Designing a nanobody against UPF0102 protein FIV46_09890

The target is UPF0102 protein FIV46_09890 from Alphaproteobacteria, possibly a single domain of it.

Target sequence: MGSRRRKKAYQKGVLAEIVAAAWLNLKGYRIRERRFKCSYGEIDLIAERGKTIIFVEVKARGTAQEAAEAIQRPQRQRISRAANWYIARHLPEADAAHFGYRFDSILLVPWRWPCHILDAWQEES

Starting nanobody, numbered sequentially like the target: QVQLVESGGGLVQAGGSLTLSCVASGRTSSIHIMGWFRQAPGKEREFVAAINIRRGSTNYADSVKGRFTISRDDAKNTVYLQMNSLKPEETAVYYCAASRYPIINDAEDEYNYWGQGTQVTVSS

Here is the predicted structure of the unmutated complex.
Amino acid sequence: MGSRRRKKAYQKGVLAEIVAAAWLNLKGYRIRERRFKCSYGEIDLIAERGKTIIFVEVKARGTAQEAAEAIQRPQRQRISRAANWYIARHLPEADAAHFGYRFDSILLVPWRWPCHILDAWQEES
Amino acid sequence: QVQLVESGGGLVQAGGSLTLSCVASGRTSSIHIMGWFRQAPGKEREFVAAINIRRGSTNYADSVKGRFTISRDDAKNTVYLQMNSLKPEETAVYYCAASRYPIINDAEDEYNYWGQGTQVTVSS
Repeated sequence: MGSRRRKKAYQKGVLAEIVAAAWLNLKGYRIRERRFKCSYGEIDLIAERGKTIIFVEVKARGTAQEAAEAIQRPQRQRISRAANWYIARHLPEADAAHFGYRFDSILLVPWRWPCHILDAWQEES
Repeated sequence: QVQLVESGGGLVQAGGSLTLSCVASGRTSSIHIMGWFRQAPGKEREFVAAINIRRGSTNYADSVKGRFTISRDDAKNTVYLQMNSLKPEETAVYYCAASRYPIINDAEDEYNYWGQGTQVTVSS
């Protein structure tokens, strides 16, 4: 039961990120990365629209209350480091200076439309 | 390429206040973040506060929240650290640091440029 539960949770998380990516595509974003990982942390989705790059946390929960829970400081710090690492490796310095960067969340709750929260947290720790 | 010069350090009584300044010069157009670290004798250098000089967003170490305020002068490539209610354990060399990376972080290895430091001494 525990192993099956973990496998179902993993598969559910992957499906949630696929749904979130599709939602972003419909809003005109181009997906740059899915499940980006580096030594500092990981980012569920990285997307671009115009001169804005967003780093997206996908939250799939059973209730809206659970989905709305704030991302804790240690996780926010890891995401921030991973984002800086991504920018340094995948954007020329000249381009990096001209992009805007934002941290967003996409909340997925059964029987509800995806909720895209722009600027879900600031650079604050 | 980028030079950072701190000023405003000195001796202050516990409970007192002090303002540090840091002026950036040189190729400052590539800098997104300016901030402060400190190193007490025999301790590792630790993050204090930083500001995104383009967006104005700020970040503080938990130990200084509510007592320290970081701010910027948009016209002069200068940041200030207002330190209130100072404690003796905050005696340290305070370093200005700057980053070309656009997202504030407390990891010192993400800061590309460093000042020489200014001594702050808080007497009991």

All structures and binding effects described here are computed predictions, and none comes from an experiment.

Variant 1. With the starting nanobody as the parent sequence, what do I103K and I104R in CDR3 do together? Result: Computed binding goes down sharply. Binder I103 lies against the target's S80, A83, N84 and F103, and binder I104 against target E123, but the variant has no reliable predicted pose. Burying charge in place of hydrophobic side chains may be costly, though the edits cannot be judged separately here.

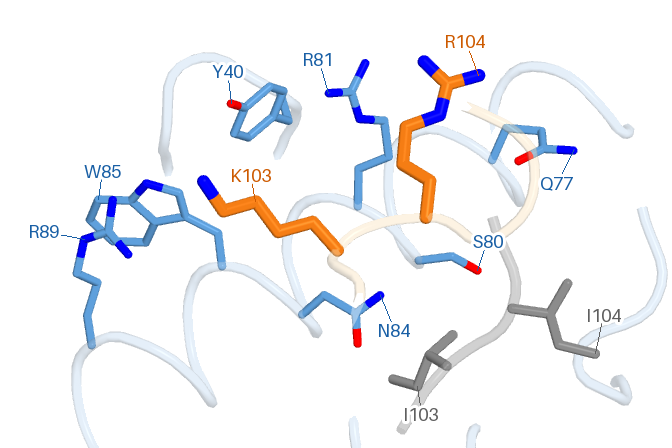
I103K and I104R laid onto the parent's pose near target S80, R81 and N84, with old side chains gray, new ones orange and target residues blue. In every panel, a dashed line is a polar contact in that particular model; the discussion ignores those that don't recur across predictions.

Variant 2. How does the binder respond to I104F with A107S, both in CDR3? Result: The pair sends computed binding down. In the parent sequence, I104 touches target E123 and A107 touches target R81. The variant cannot be placed with confidence, so it is unclear whether the bulkier ring, the polar serine or both are responsible.

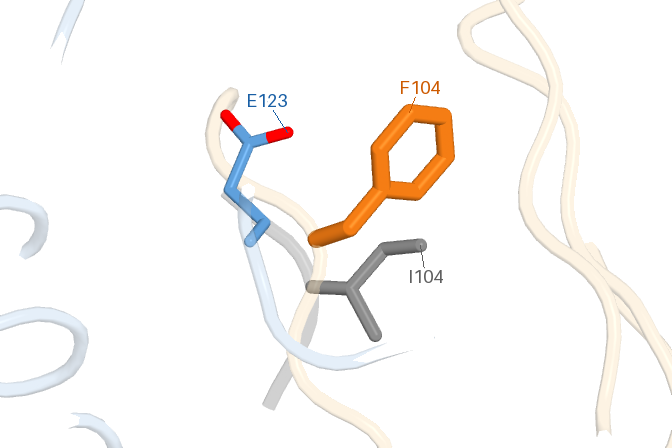
I104F beside target E123.

Variant 3. What follows from the CDR3 edits R100Y and I103V? Result: Computed binding goes far down, and no dependable pose emerges. Tyrosine cannot keep binder R100's salt bridge to target E93, while valine offers less surface than I103 to the patch around target A83 and F103. Either loss could matter.

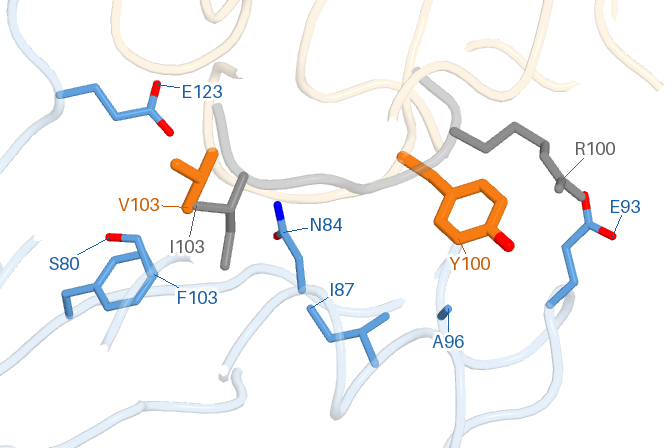
I103V and R100Y with target S80, N84, I87, E93 and F103.

Variant 4. What is the effect of R55Q in CDR2? Result: Computed binding holds about level, and the parent sequence stays. Binder R55 forms a salt bridge with target E123 and a hydrogen bond to the backbone of target Y101. In a shifted pose, glutamine bonds instead to the backbone of target A97 and F99, while binder CDR3 gains contacts with target R73, S80 and Y101. These gains may offset the lost bonds.

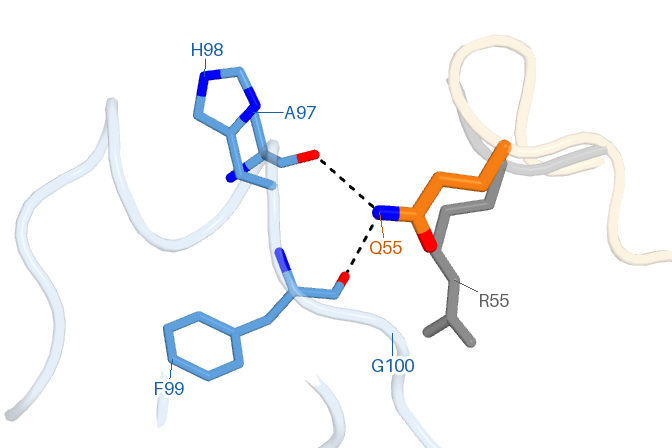
R55Q near target A97 and F99, with the old binder laid onto the new pose.

Variant 5. What happens with D109A in CDR3? Result: Down goes computed binding, with no trustworthy pose for the variant. Binder D109 forms a salt bridge with R81 on a target helix, which alanine cannot do. The charge pair probably helps anchor the loop, even though binder E110 reaches the same arginine.

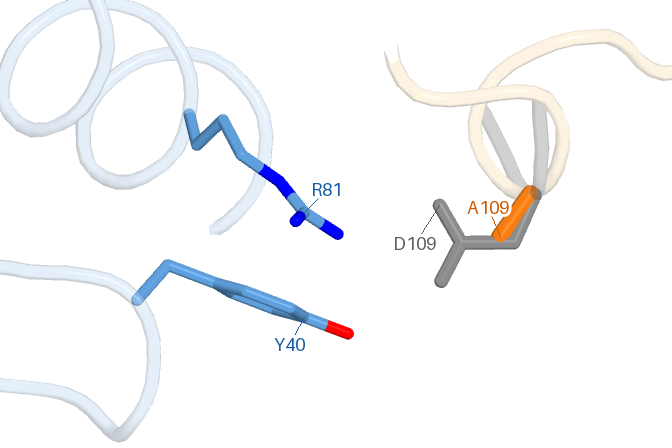
D109A laid onto the parent's pose, with target Y40 and R81.

Variant 6. How does I104R fare alone? Result: It takes computed binding steeply down. Binder I104 rests against target E123, so arginine might seem a natural partner, yet the model finds no convincing pose. The position may need compact hydrophobic packing more than an opposite charge. This edit is enough to cause a large drop without the I103K that accompanies it in variant 1.

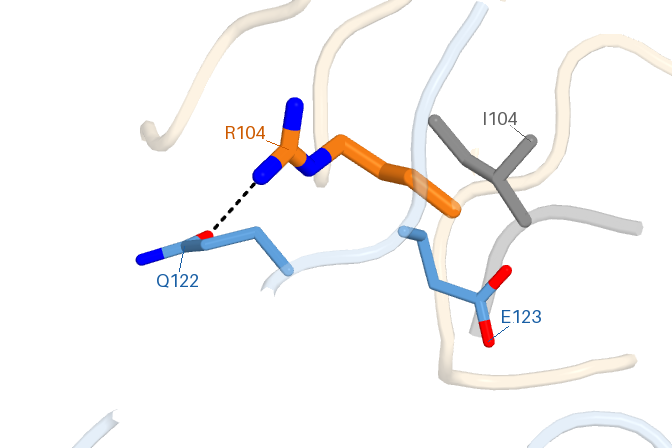
I104R near target Q122 and E123.

Variant 7. What does Y101L in CDR3 do? Result: Computed binding goes up by a large margin, and this variant becomes the parent sequence. The binder's tyrosine lies on target N84 and A88, whereas leucine here touches only N84. Elsewhere, binder D106 gains a backbone hydrogen bond to target Q77, and binder K65 no longer sits near the like-charged target R73, although binder R55 and S57 lose their bonds to target E123. The smaller side chain may let the loop settle better against the helix, but the contacts do not fully explain so large a gain.

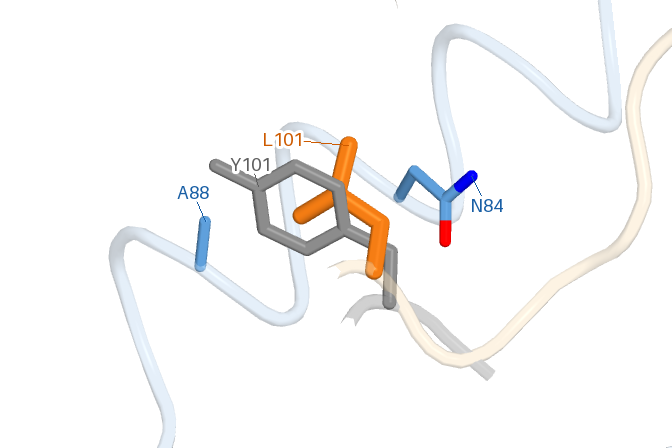
Y101L beside target N84 and A88.

Variant 8. What comes of combining S57N in CDR2 with I103F in CDR3? Result: Computed binding goes up, and both edits enter the parent sequence. Binder S57 only grazes target S125, while asparagine contacts target Q122 and hydrogen-bonds to E123. At binder position 103, phenylalanine keeps the contacts with target A83, N84 and F103, gives up S80 and I87, and reaches F55, Y101 and E123. The pose shifts, adding a bond from binder N59 to the backbone of target S125 and losing bonds to target Q77. Aromatic packing and new polar contacts could both contribute, so neither edit takes sole credit.

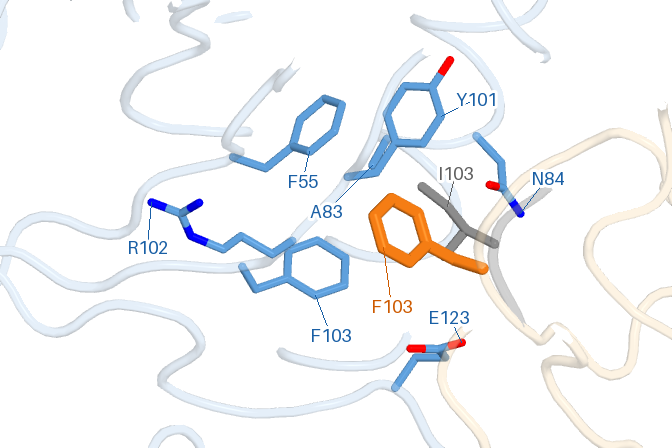
I103F among target F55, A83, N84, Y101, F103 and E123.

Variant 9. Where do F103S and E110Y, both in CDR3, take the design? Result: Computed binding goes down heavily, and the pose becomes uncertain. Serine removes the binder ring that sits against target F55, Y101 and F103. Tyrosine replaces binder E110, which makes a salt bridge with target R81 and a hydrogen bond with N84. The share of the loss due to each is unknown.

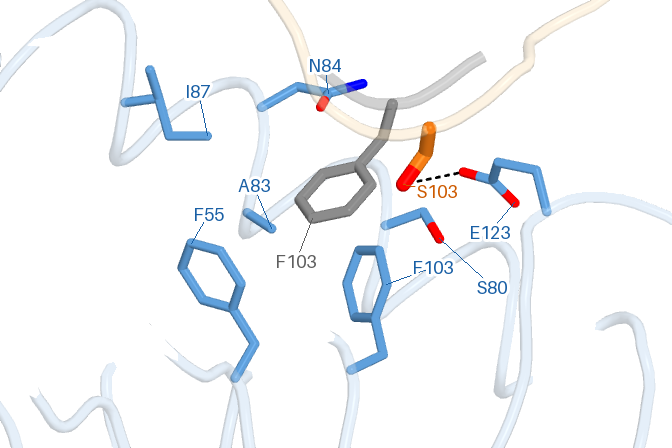
F103S with target F55, A83, N84, I87 and F103.

Variant 10. What does N59T in CDR2 bring? Result: There is little change in computed binding, so the parent sequence keeps N59. Both side chains lie along target E124 and S125. Asparagine hydrogen-bonds to the backbone of target S125, and threonine to that of E123. One small polar residue apparently serves as well as the other beside this tail.

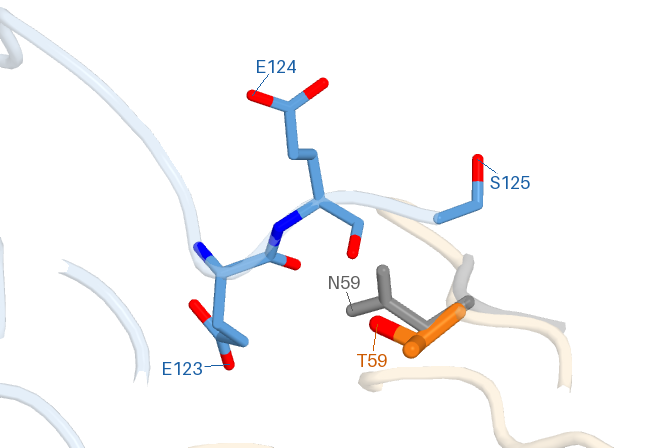
N59T beside target E123, E124 and S125.

Variant 11. How does P102F in CDR3 turn out? Result: Computed binding goes a long way down. Binder P102 sits on target I87 and Y101. Phenylalanine keeps those contacts, adds target A96 and A97, and makes a backbone hydrogen bond to N84. However, binder D109 loses its salt bridge to target R81, which binder D106 picks up, and binder R100 and L101 lose packing on target E93 and A88, respectively. Proline's small, rigid ring may hold the loop in a shape that matters more than the added contacts.

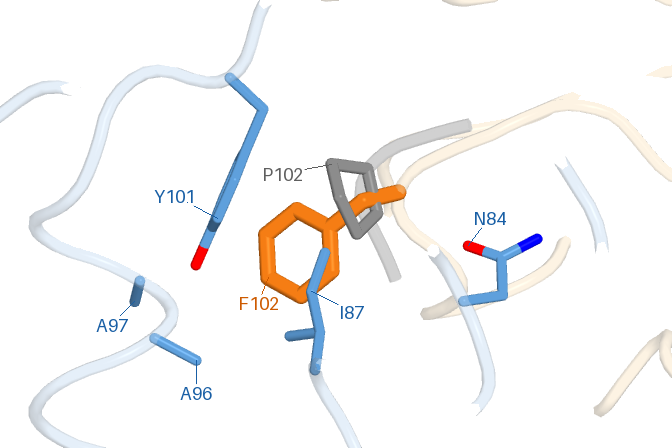
P102F with target N84, I87, A96, A97 and Y101.

Variant 12. What is the outcome of N52Q in CDR2? Result: The edit moves computed binding down. Either amide makes only marginal contact with target E123 in this comparison, but binder N59 loses its hydrogen bond to the backbone of target S125. The longer side chain may disturb its CDR2 neighbours, though the contacts offer little evidence.

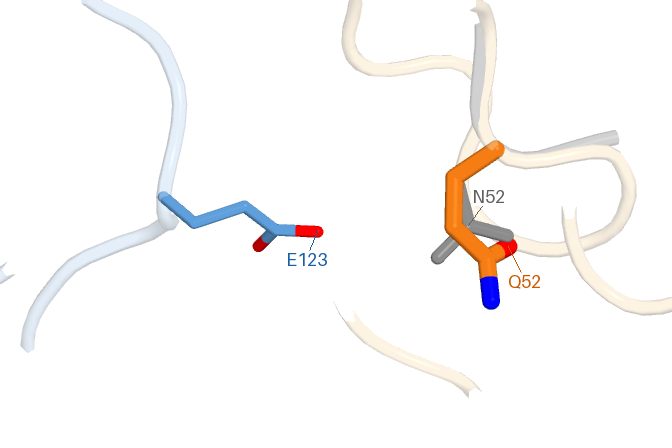
N52Q near target E123.

Variant 13. What happens when CDR1 receives H32M? Result: Up goes computed binding, and M32 joins the parent sequence. Binder H32 touches target Y101. Methionine keeps that contact and extends to target A96, while binder R54 gains packing against target A97. A flexible, nonpolar side chain probably fits this hydrophobic surface better than a polar ring.

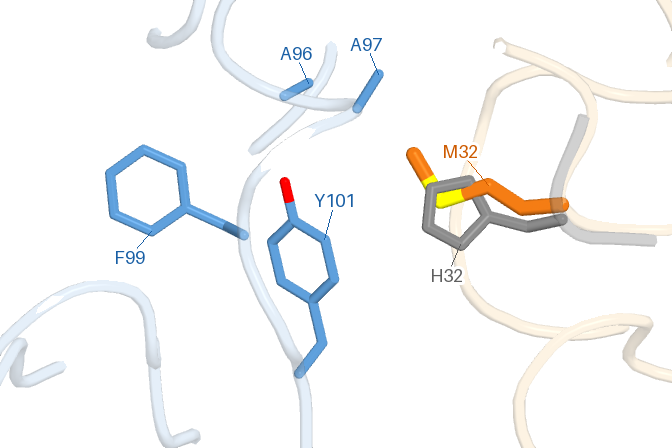
H32M with target A96, A97, F99 and Y101.

Variant 14. How does the design fare with N57R in CDR2? Result: Computed binding goes down. Binder N57 contacts target Q122 and hydrogen-bonds to both the backbone and side chain of E123. Arginine trades these for a salt bridge with target D119. Binder I104 also loses its backbone bond to target E123, and binder M32 leaves target A96. The new charge pair and some added CDR3 packing apparently fail to replace that close network.

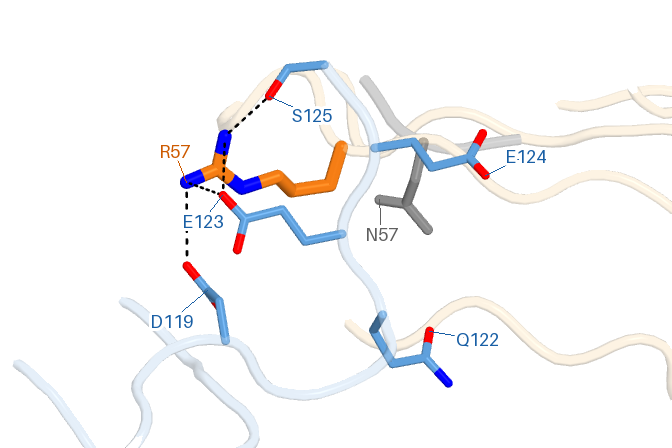
N57R with target D119, Q122 and E123.

Variant 15. What does I104K in CDR3 do? Result: Computed binding goes down substantially. Binder I104 packs against target E123 and bonds to it through its own backbone, whereas lysine merely brushes target S80 and E123 and forms no salt bridge. Binder M32, R54 and N57 lose contacts too. As with arginine, a long, charged side chain seems a poor substitute for isoleucine's compact shape.

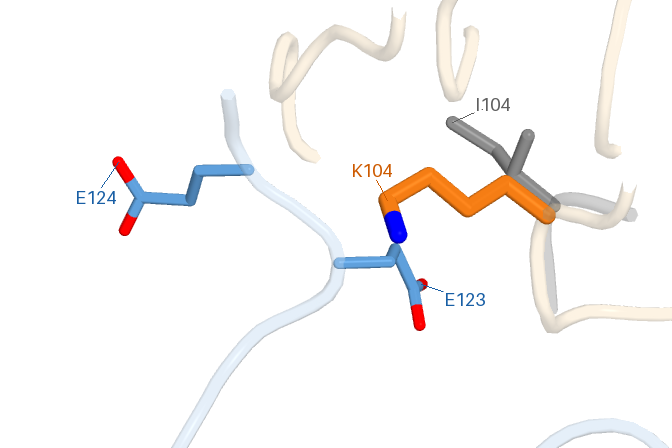
I104K near target E123 and E124.

Variant 16. What follows from F103N in CDR3? Result: The edit drives computed binding far down. Asparagine keeps the backbone bond to target N84, adds another hydrogen bond to it and still touches target F103. It loses the ring's contacts with target F55, A83, Y101 and E123. Extra hydrogen bonding evidently cannot compensate, which suggests that this position depends on hydrophobic bulk.

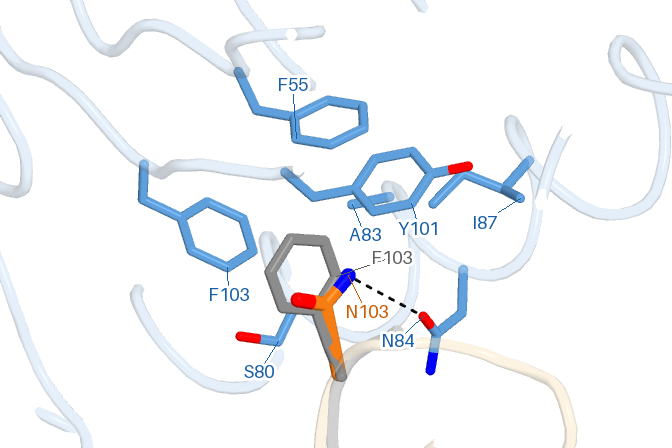
F103N among target F55, A83, N84, Y101 and F103.

The best design overall carries H32M, S57N, Y101L and I103F. Its computed binding is far above that of the starting nanobody, and its interface is predicted with confidence.

Final sequence: QVQLVESGGGLVQAGGSLTLSCVASGRTSSIMIMGWFRQAPGKEREFVAAINIRRGNTNYADSVKGRFTISRDDAKNTVYLQMNSLKPEETAVYYCAASRLPFINDAEDEYNYWGQGTQVTVSS

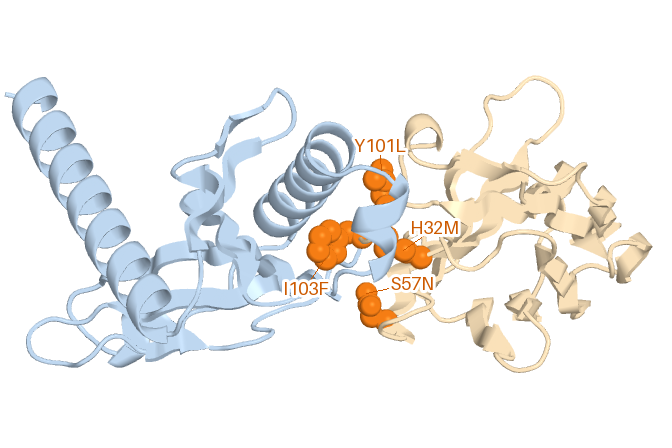
The whole final complex, with the target pale blue, the binder pale orange and side chains that differ from the start as orange spheres.

Against this target, the predictions favor a hydrophobic centre where the helix bearing A83, N84 and I87 meets the strand residues F55, Y101 and F103. The binder serves it with a large nonpolar side chain at 103, phenylalanine in the best design, along with proline at 102, leucine rather than tyrosine at 101, and methionine at 32 reaching target A96. Binder position 104 does best with isoleucine against target E123.

Around that centre, the predictions favor acidic residues at binder 109 and 110 facing target R81, and retain arginine at 100 facing target E93, although only 109 is tested alone. The target's tail, Q122 to S125, suits short polar side chains in CDR2: asparagine at 52 and 57, and asparagine or threonine at 59. Binder position 55 accepts arginine or glutamine, at least in the starting design.

The edits to avoid, by these predictions, are a small polar residue at binder 103, a bulky ring at 102, loss of the acid at 109, and lengthening of 52. The same goes for a positive charge at 104 or 57, however inviting the target's nearby acidic residues look.